# A nanobody against proteasome chaperone 3 from Ogataea

A glutamate sits in the middle of this site on Ogataea proteasome chaperone 3, projecting from a helix beside a patch of leucine and valine side chains. A binder here meets negative charge and a nonpolar surface side by side. Every effect on binding described below is a prediction, drawn from structures that are themselves computed.

Target sequence: MFSTSYREKTVQLDGHEVKCSVLDFADKQIISLSRDGELDVTYDLQTRPLAVEGSGTQVPTVLIGGNLKTQVLAGQIGQSISKNTILNTSGKFFAKSEPADEDHELLVELVALVKTVLQSQPA

Starting nanobody, 120 residues numbered sequentially along the chain: QVQLQESGGGLVQAGGSLRLSCAASGSISSIFGMGWYRQAPGKEREFVAGIRLSGRTKYADSVKGRFTISRDNDTVYLQMNSLKPEDTAVYYCAASNSFTYTNPDDVDYWGQGTQVTVSS

In silico complex, binder last:
């Protein structure tokens, strides 16, 4: 009851409903970043010291699904977390397998949305 | 919680230029898009130009090639070149907590407007 908090924000992005929610527990959190209600990719994001030998930049651990573009998204979100996190998201954000200019713009904006929700006040 | 203040409007001859400015203040960290709308007397407010957090811009067809939107931190500018009498309108700064800005229903904050009058 008082041990968890919940935050969310819903936006329209390029004709699609995008929702970010954060369910926050004492020592971990669950971030869900859906596209039109879809979640089919799951990552484990660990907070680890960057100074650890051989691990310079933490690589998200895929638990369900995943592709190269969602792994980049998960890695960037992982730079903004303060506790261990399960990230649920959608592979359909990056439907094309080929690199596209829109991918960078989308990454910037999805990360900004997640950061906004992480910094918001719990409901 | 977000205030938008326009400036730079006025009277200009056809073919001239004006530069509009819009300063945002308040809770601006969650603004994902800013832009400009305009409203001529007896007409509906129409989208002119917008810029997203990523820097992506969009323009109404009627102003492409003549108007340029840009952003510097919390201030958005609209450079208007080759002005025509049909550009005469009240220009409104707009800001959104979402990434859409071409539909006025998606605008969360409006400025008070600045008059632009283009004489022939």
């Amino acid at each position: 009851m008082f041990s968890t908090s919940y935050r969310e924000k819903t936006v329209q992005l390029d004709g699609h409903e995008v929702k970010c929610s954060v369910l926050d527990f004492a020592d971990k959190q669950i971030i869900s970043l859906s596209r039109d209600g879809e979640l089919d990719v799951t990552y484990d994001l660990q907070t680890r010291p960057l100074a650890v030998e051989g691990s310079g930049t933490q690589v998200p651990t895929v638990l369900i699904g995943g592709n190269l573009k969602t792994q980049v998204l998960a890695g960037q979100i992982g730079q903004s977390i303060s506790k261990n996190t399960i990230l649920n998201t959608s592979g359909k954000f990056f439907a094309k397998s080929e690199p596209a200019d829109e991918d960078h713009e989308l990454l910037v904006e999805l990360v900004a949305l997640v950061k906004t929700v992480l910094q918001s006040q719990p409901a | 919680q977000v205030q938008l203040q326009e400036s730079g409007g006025g009277l200009v001859q056809a073919g001239g230029s004006l530069r509009l400015s819009c300063a945002a203040s308040g809770s601006i960290s969650s603004i994902f898009g800013m832009g400009w709308y305009r409203q001529a007397p007896g007409k509906e407010r129409e989208f002119v130009a917008g810029i997203r957090l990523s820097g992506r811009t969009k323009y109404a067809d009627s102003v492409k090639g003549r108007f340029t939107i840009s952003r510097d931190n919390d201030t958005v500018y609209l450079q208007m070149n080759s002005l025509k009498p049909e550009d005469t309108a009240v220009y409104y700064c707009a800001a959104s907590n979402s990434f859409t800005y071409t539909n006025p229903d998606d605008v969360d904050y409006w400025g008070q407007g600045t008059q632009v009058t283009v004489s022939s």

That glutamate is target E109. In the nanobody's CDR2, R52 forms salt bridges with it and with target D14, R56 also pairs with D14, and S54 hydrogen-bonds to E109 while lying against target E105. CDR1 places F32 on target L113 and T116. In CDR3, F99 covers target V11, L13 and E109, and N97 makes a backbone hydrogen bond to target K9.

Each candidate is built on, and compared with, the best design so far, called the template. Mutations always refer to the nanobody.

## F32L

With F32L in CDR1, the candidate is predicted to bind worse and is not kept. The template's phenylalanine rests on target L113 and T116, whereas the leucine version has no dependable docked position. Leucine stays nonpolar but is smaller, so it may cover too little of the helix in this setting.

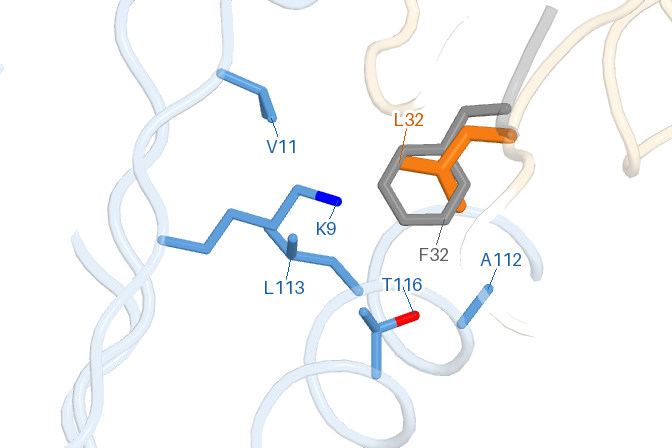
F32L near target K9, V11, A112, L113 and T116, with the old side chain in gray, the new one in orange and target residues in blue. The close-ups each come from a single predicted structure, whose polar contacts are dashed; the text counts only contacts that most of the models share.

## F32R

F32R is predicted to bind far worse, so F32 stays. The model cannot settle on a complex. Arginine would bring a positive charge to where the ring meets target L113, near the like-charged target K9, which is plausibly a poor match.

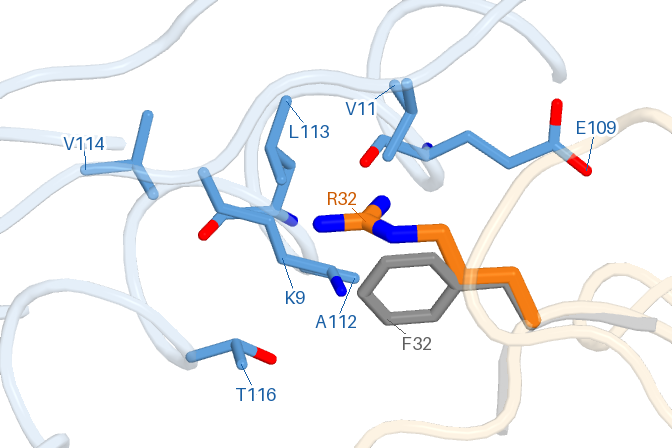
F32R, laid onto the template's pose, near target K9, E109, L113 and T116.

## F32L/F99Y

Pairing F32L with F99Y in CDR3 yields much worse predicted binding, and both are dropped. No reliable arrangement emerges. Tyrosine adds a hydroxyl to the ring covering target V11 and L13, where it might lack a partner. The fall is steeper than for F32L alone, suggesting that F99Y adds a cost of its own.

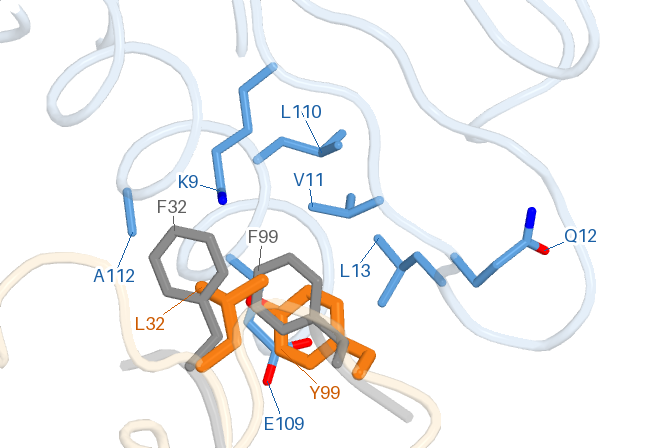
F32L/F99Y, superimposed on the template's pose, near target V11, L13, E109 and A112.

## F32I

The F32I candidate is predicted to bind far worse and is discarded. Its placement on the target is uncertain. Isoleucine is as large as leucine but branches next to the backbone, so its poorer showing may reflect an awkward shape for the space beside target L113 and T116.

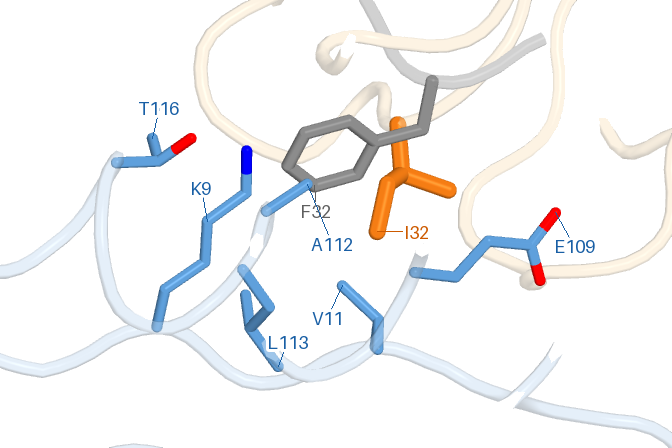
F32I beside target A112, L113 and T116.

## L53V

L53V, in CDR2, is predicted to bind far better and becomes the template. Leucine only grazes target E109 and A112, and valine is similarly peripheral, also brushing target V108.

The notable changes involve its neighbors. Nanobody S54 now lies against target V108, and R56 gains a salt bridge to target E109. S54 loses its backbone hydrogen bond to E109 but keeps its other one. The shorter side chain probably lets the loop sit more favorably on the helix.

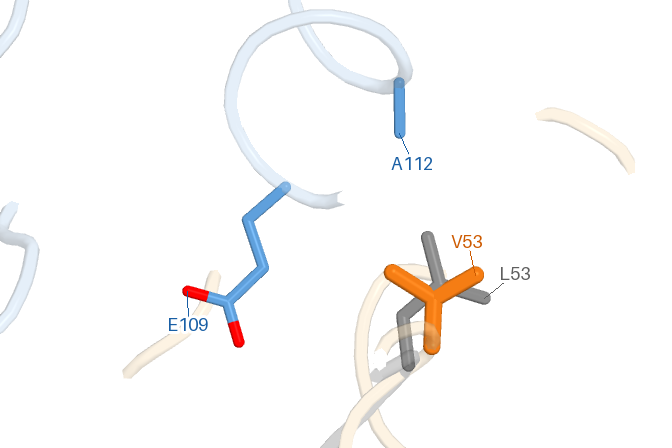
L53V next to target E109 and A112.

## S29F

Predicted binding is far worse with S29F in CDR1, and the template is unchanged. The serine makes only glancing contact with target T116 and Q119. With phenylalanine the docking becomes unreliable, perhaps because the loop as it stands cannot accommodate a large ring.

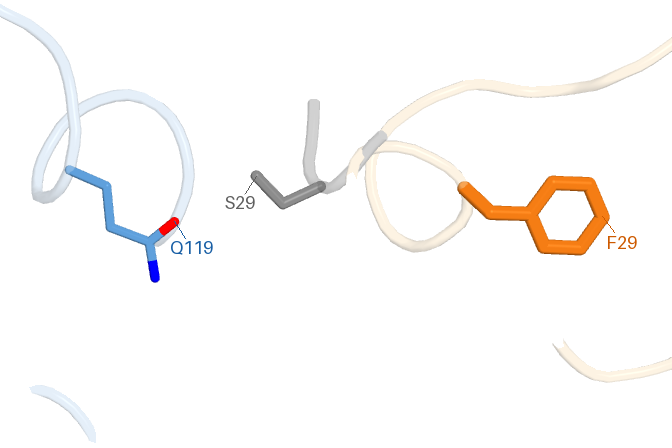
S29F, overlaid on the template's pose, near target Q119.

## S29F/G33A

S29F together with G33A is predicted to bind better, and both mutations enter the template. F29 rests against target K115, T116 and Q119, turning the serine's marginal contact into real coverage of the helix end. Nanobody R56 loses its salt bridge to target E109.

Position 33 has no persistent contact with the target as glycine or alanine, yet G33A is all that separates this candidate from the previous one. Alanine restricts backbone motion, so it may hold CDR1 in a shape that presents the ring well. G33A is not tested alone.

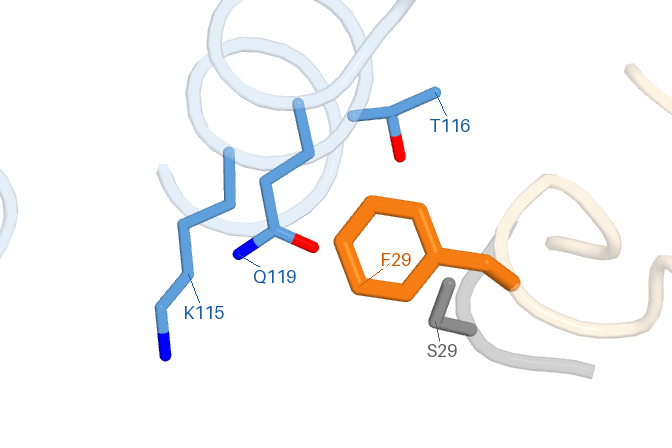
S29F, from the S29F/G33A candidate, against target K115, T116 and Q119.

## N97Y

N97Y in CDR3 is predicted to bind much worse and is rejected. The asparagine has a backbone hydrogen bond to target K9, while the tyrosine version finds no trustworthy position. Even a backbone bond depends on local geometry, and a bulky ring could push the loop away from the target strand.

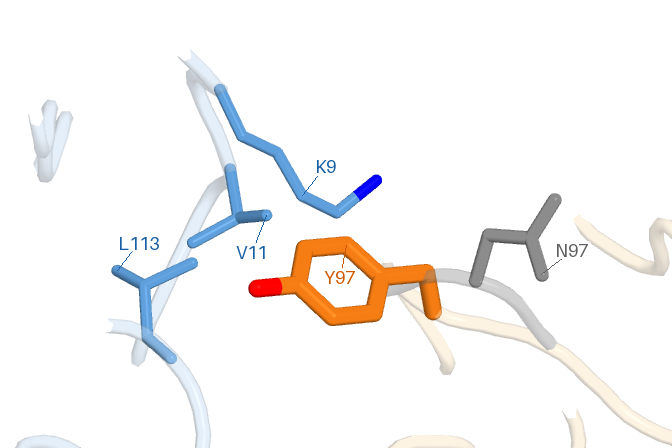
N97Y, placed on the template's pose, near target K9, V11 and L113.

## F29M/S54R

For F29M/S54R, predicted binding is far worse, and neither mutation is retained. The complex is poorly defined. Methionine replaces the ring on the helix end with a flexible chain. Arginine might seem suited to target E105 and E109, but S54 already fits closely against them and V108, so a long side chain may not have room. Either mutation could be responsible.

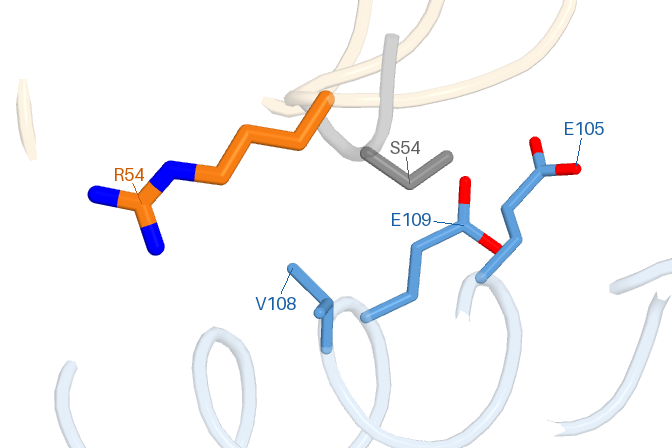
S54R, from the F29M/S54R candidate, near target E105, V108 and E109.

## S98V

The CDR3 mutation S98V leaves the candidate predicted to bind far worse, so serine remains. S98 touches target V11, and valine might seem a natural nonpolar partner, yet no convincing complex forms. Branching close to the backbone may crowd this spot or distort the loop between nanobody N97 and F99.

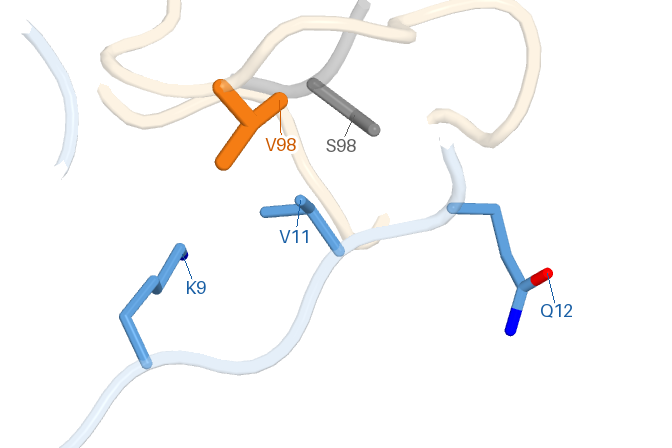
S98V beside target K9, V11 and Q12.

## R56S

R56S in CDR2 is predicted to bind far worse and is set aside. The arginine forms a salt bridge with target D14 and lies along target E105. With serine, the nanobody has no well-defined position. Losing both reach and positive charge over this acidic patch is the likely cause.

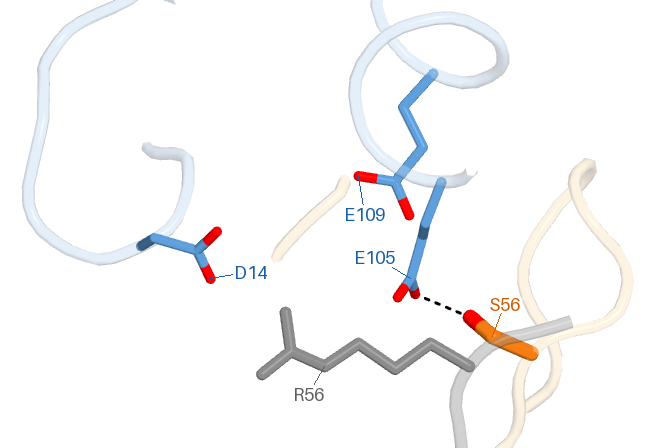
R56S near target D14, E105 and E109.

## S98T/F99V

Much worse binding is predicted for S98T/F99V, and the template stands. Its docking is too uncertain to assign contacts. Threonine branches like valine at position 98, next to target V11, while valine at 99 is probably too short to span target V11, L13 and E109 as the ring does. The two effects cannot be separated.

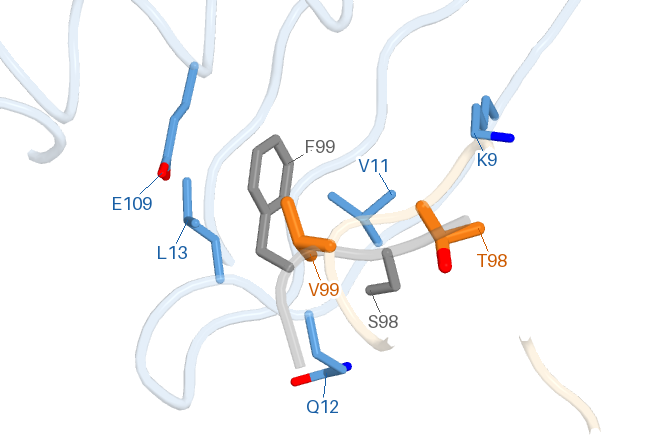
S98T/F99V near target K9, V11, Q12, L13 and E109.

## F29R/R56K

F29R/R56K is predicted to bind about as well as the template and is not adopted. K56 preserves the salt bridge to target D14 and the contact with target E105. Set beside R56S, this suggests that a long, positive side chain is what position 56 needs.

R29 trades the ring's packing for a backbone hydrogen bond to target T116 and a hydrogen bond to target Q119. The helix end seems to accept polar contacts too, although the two mutations could be offsetting each other.

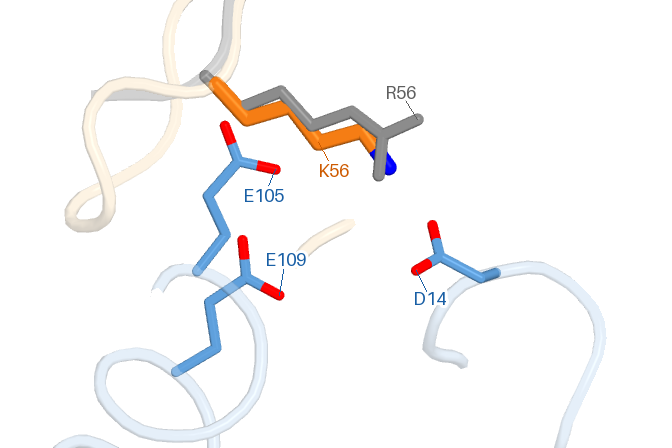
R56K, from the F29R/R56K candidate, near target D14, E105 and E109.

## V53F/F99M

With V53F/F99M, the candidate is predicted to bind far worse and goes no further. The model offers no reliable placement. Phenylalanine adds bulk near target V108, E109 and A112, where shrinking leucine to valine helped. Methionine removes the flat ring from target V11 and L13. Both are plausible costs, and neither is isolated.

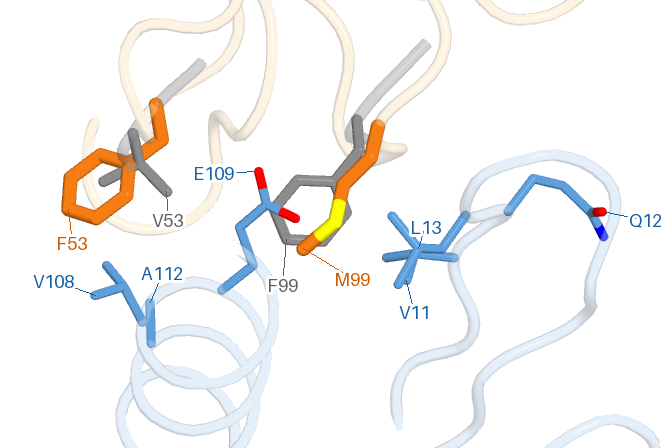
V53F/F99M near target V11, L13, V108, E109 and A112.

## D105S

D105S in CDR3 leaves predicted binding essentially unchanged, so the template keeps its aspartate. Neither side chain makes lasting contact with the target. Removing a negative charge might be expected to help against an acidic site, but this one is apparently too remote to matter.

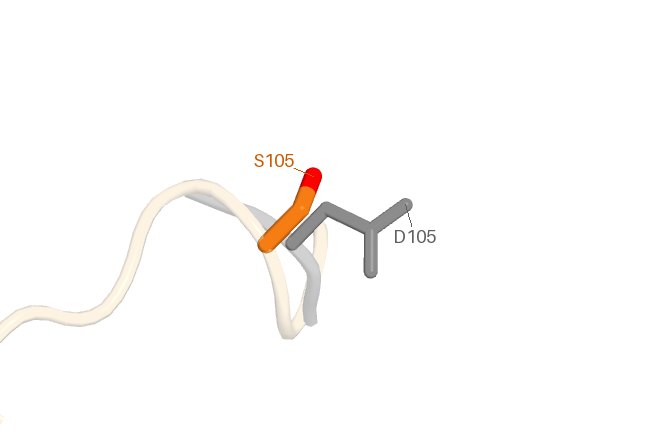
D105S, with no target residue close enough to be drawn.

## F32L

On the template carrying S29F, G33A and L53V, F32L is predicted to bind better and is kept. Here F32 touches target K9, A112, L113 and T116. Leucine retains only A112 and L113, while nanobody R56 regains its salt bridge to target E109.

The same mutation was unfavorable in the starting design. One reading is that F29 now supports CDR1 on the helix, making the ring at 32 dispensable, and the smaller leucine lets CDR2 settle. Which earlier mutation enables this is untested.

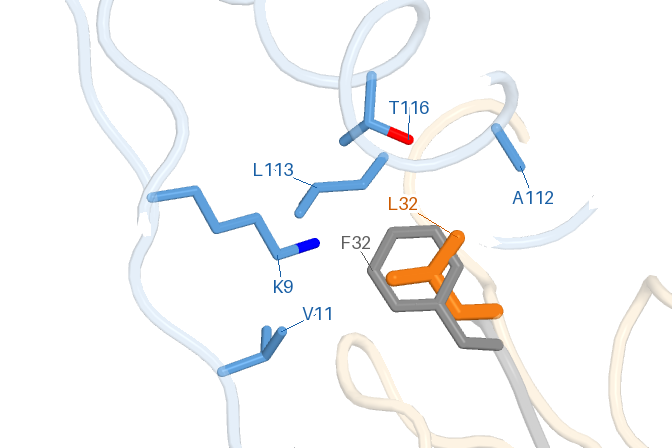
F32L in the S29F/G33A/L53V template, near target K9, V11, A112, L113 and T116.

## The resulting design

The best design carries S29F/F32L/G33A/L53V and is predicted to bind far better than the start, with a confidently modeled interface. In it, F29 lies against target T116, Q119 and S120 and makes a backbone hydrogen bond to T116, while F99 also reaches target L113.

Final sequence: QVQLQESGGGLVQAGGSLRLSCAASGSIFSILAMGWYRQAPGKEREFVAGIRVSGRTKYADSVKGRFTISRDNDTVYLQMNSLKPEDTAVYYCAASNSFTYTNPDDVDYWGQGTQVTVSS

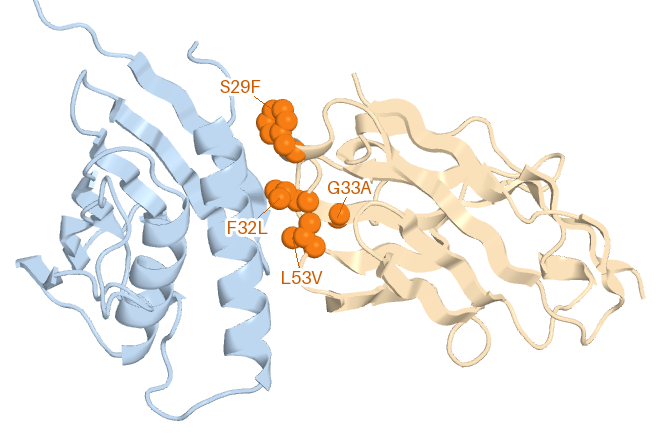
The whole final complex, with the target in pale blue, the nanobody in pale orange and side chains that differ from the start as orange spheres.

## What this target wants from a binder

The predictions favor long, positive side chains facing target D14 and E109. Nanobody R52, never varied, and R56 fill that role, and lysine appears acceptable at 56. Between them, the favored arrangement is a compact valine at 53 and a serine at 54 that hydrogen-bonds to E109.

Over target V11 and L13, they favor phenylalanine at nanobody position 99, though every replacement came with a second mutation. Small, polar N97 and S98 suit the approach to the target strand at K9 and V11.

Along the helix from target A112 to S120, the preferred CDR1 combines F29, L32 and A33. Arginine may also serve at 29, as seen alongside K56. These choices depend on context: F29 helps only when accompanied by A33, and L32 only in the later template.

The modeled results argue against arginine or isoleucine at 32, serine at 56, a bulky ring at 97 and branching at 98. They also caution, from paired mutations only, against enlarging 53 or 54.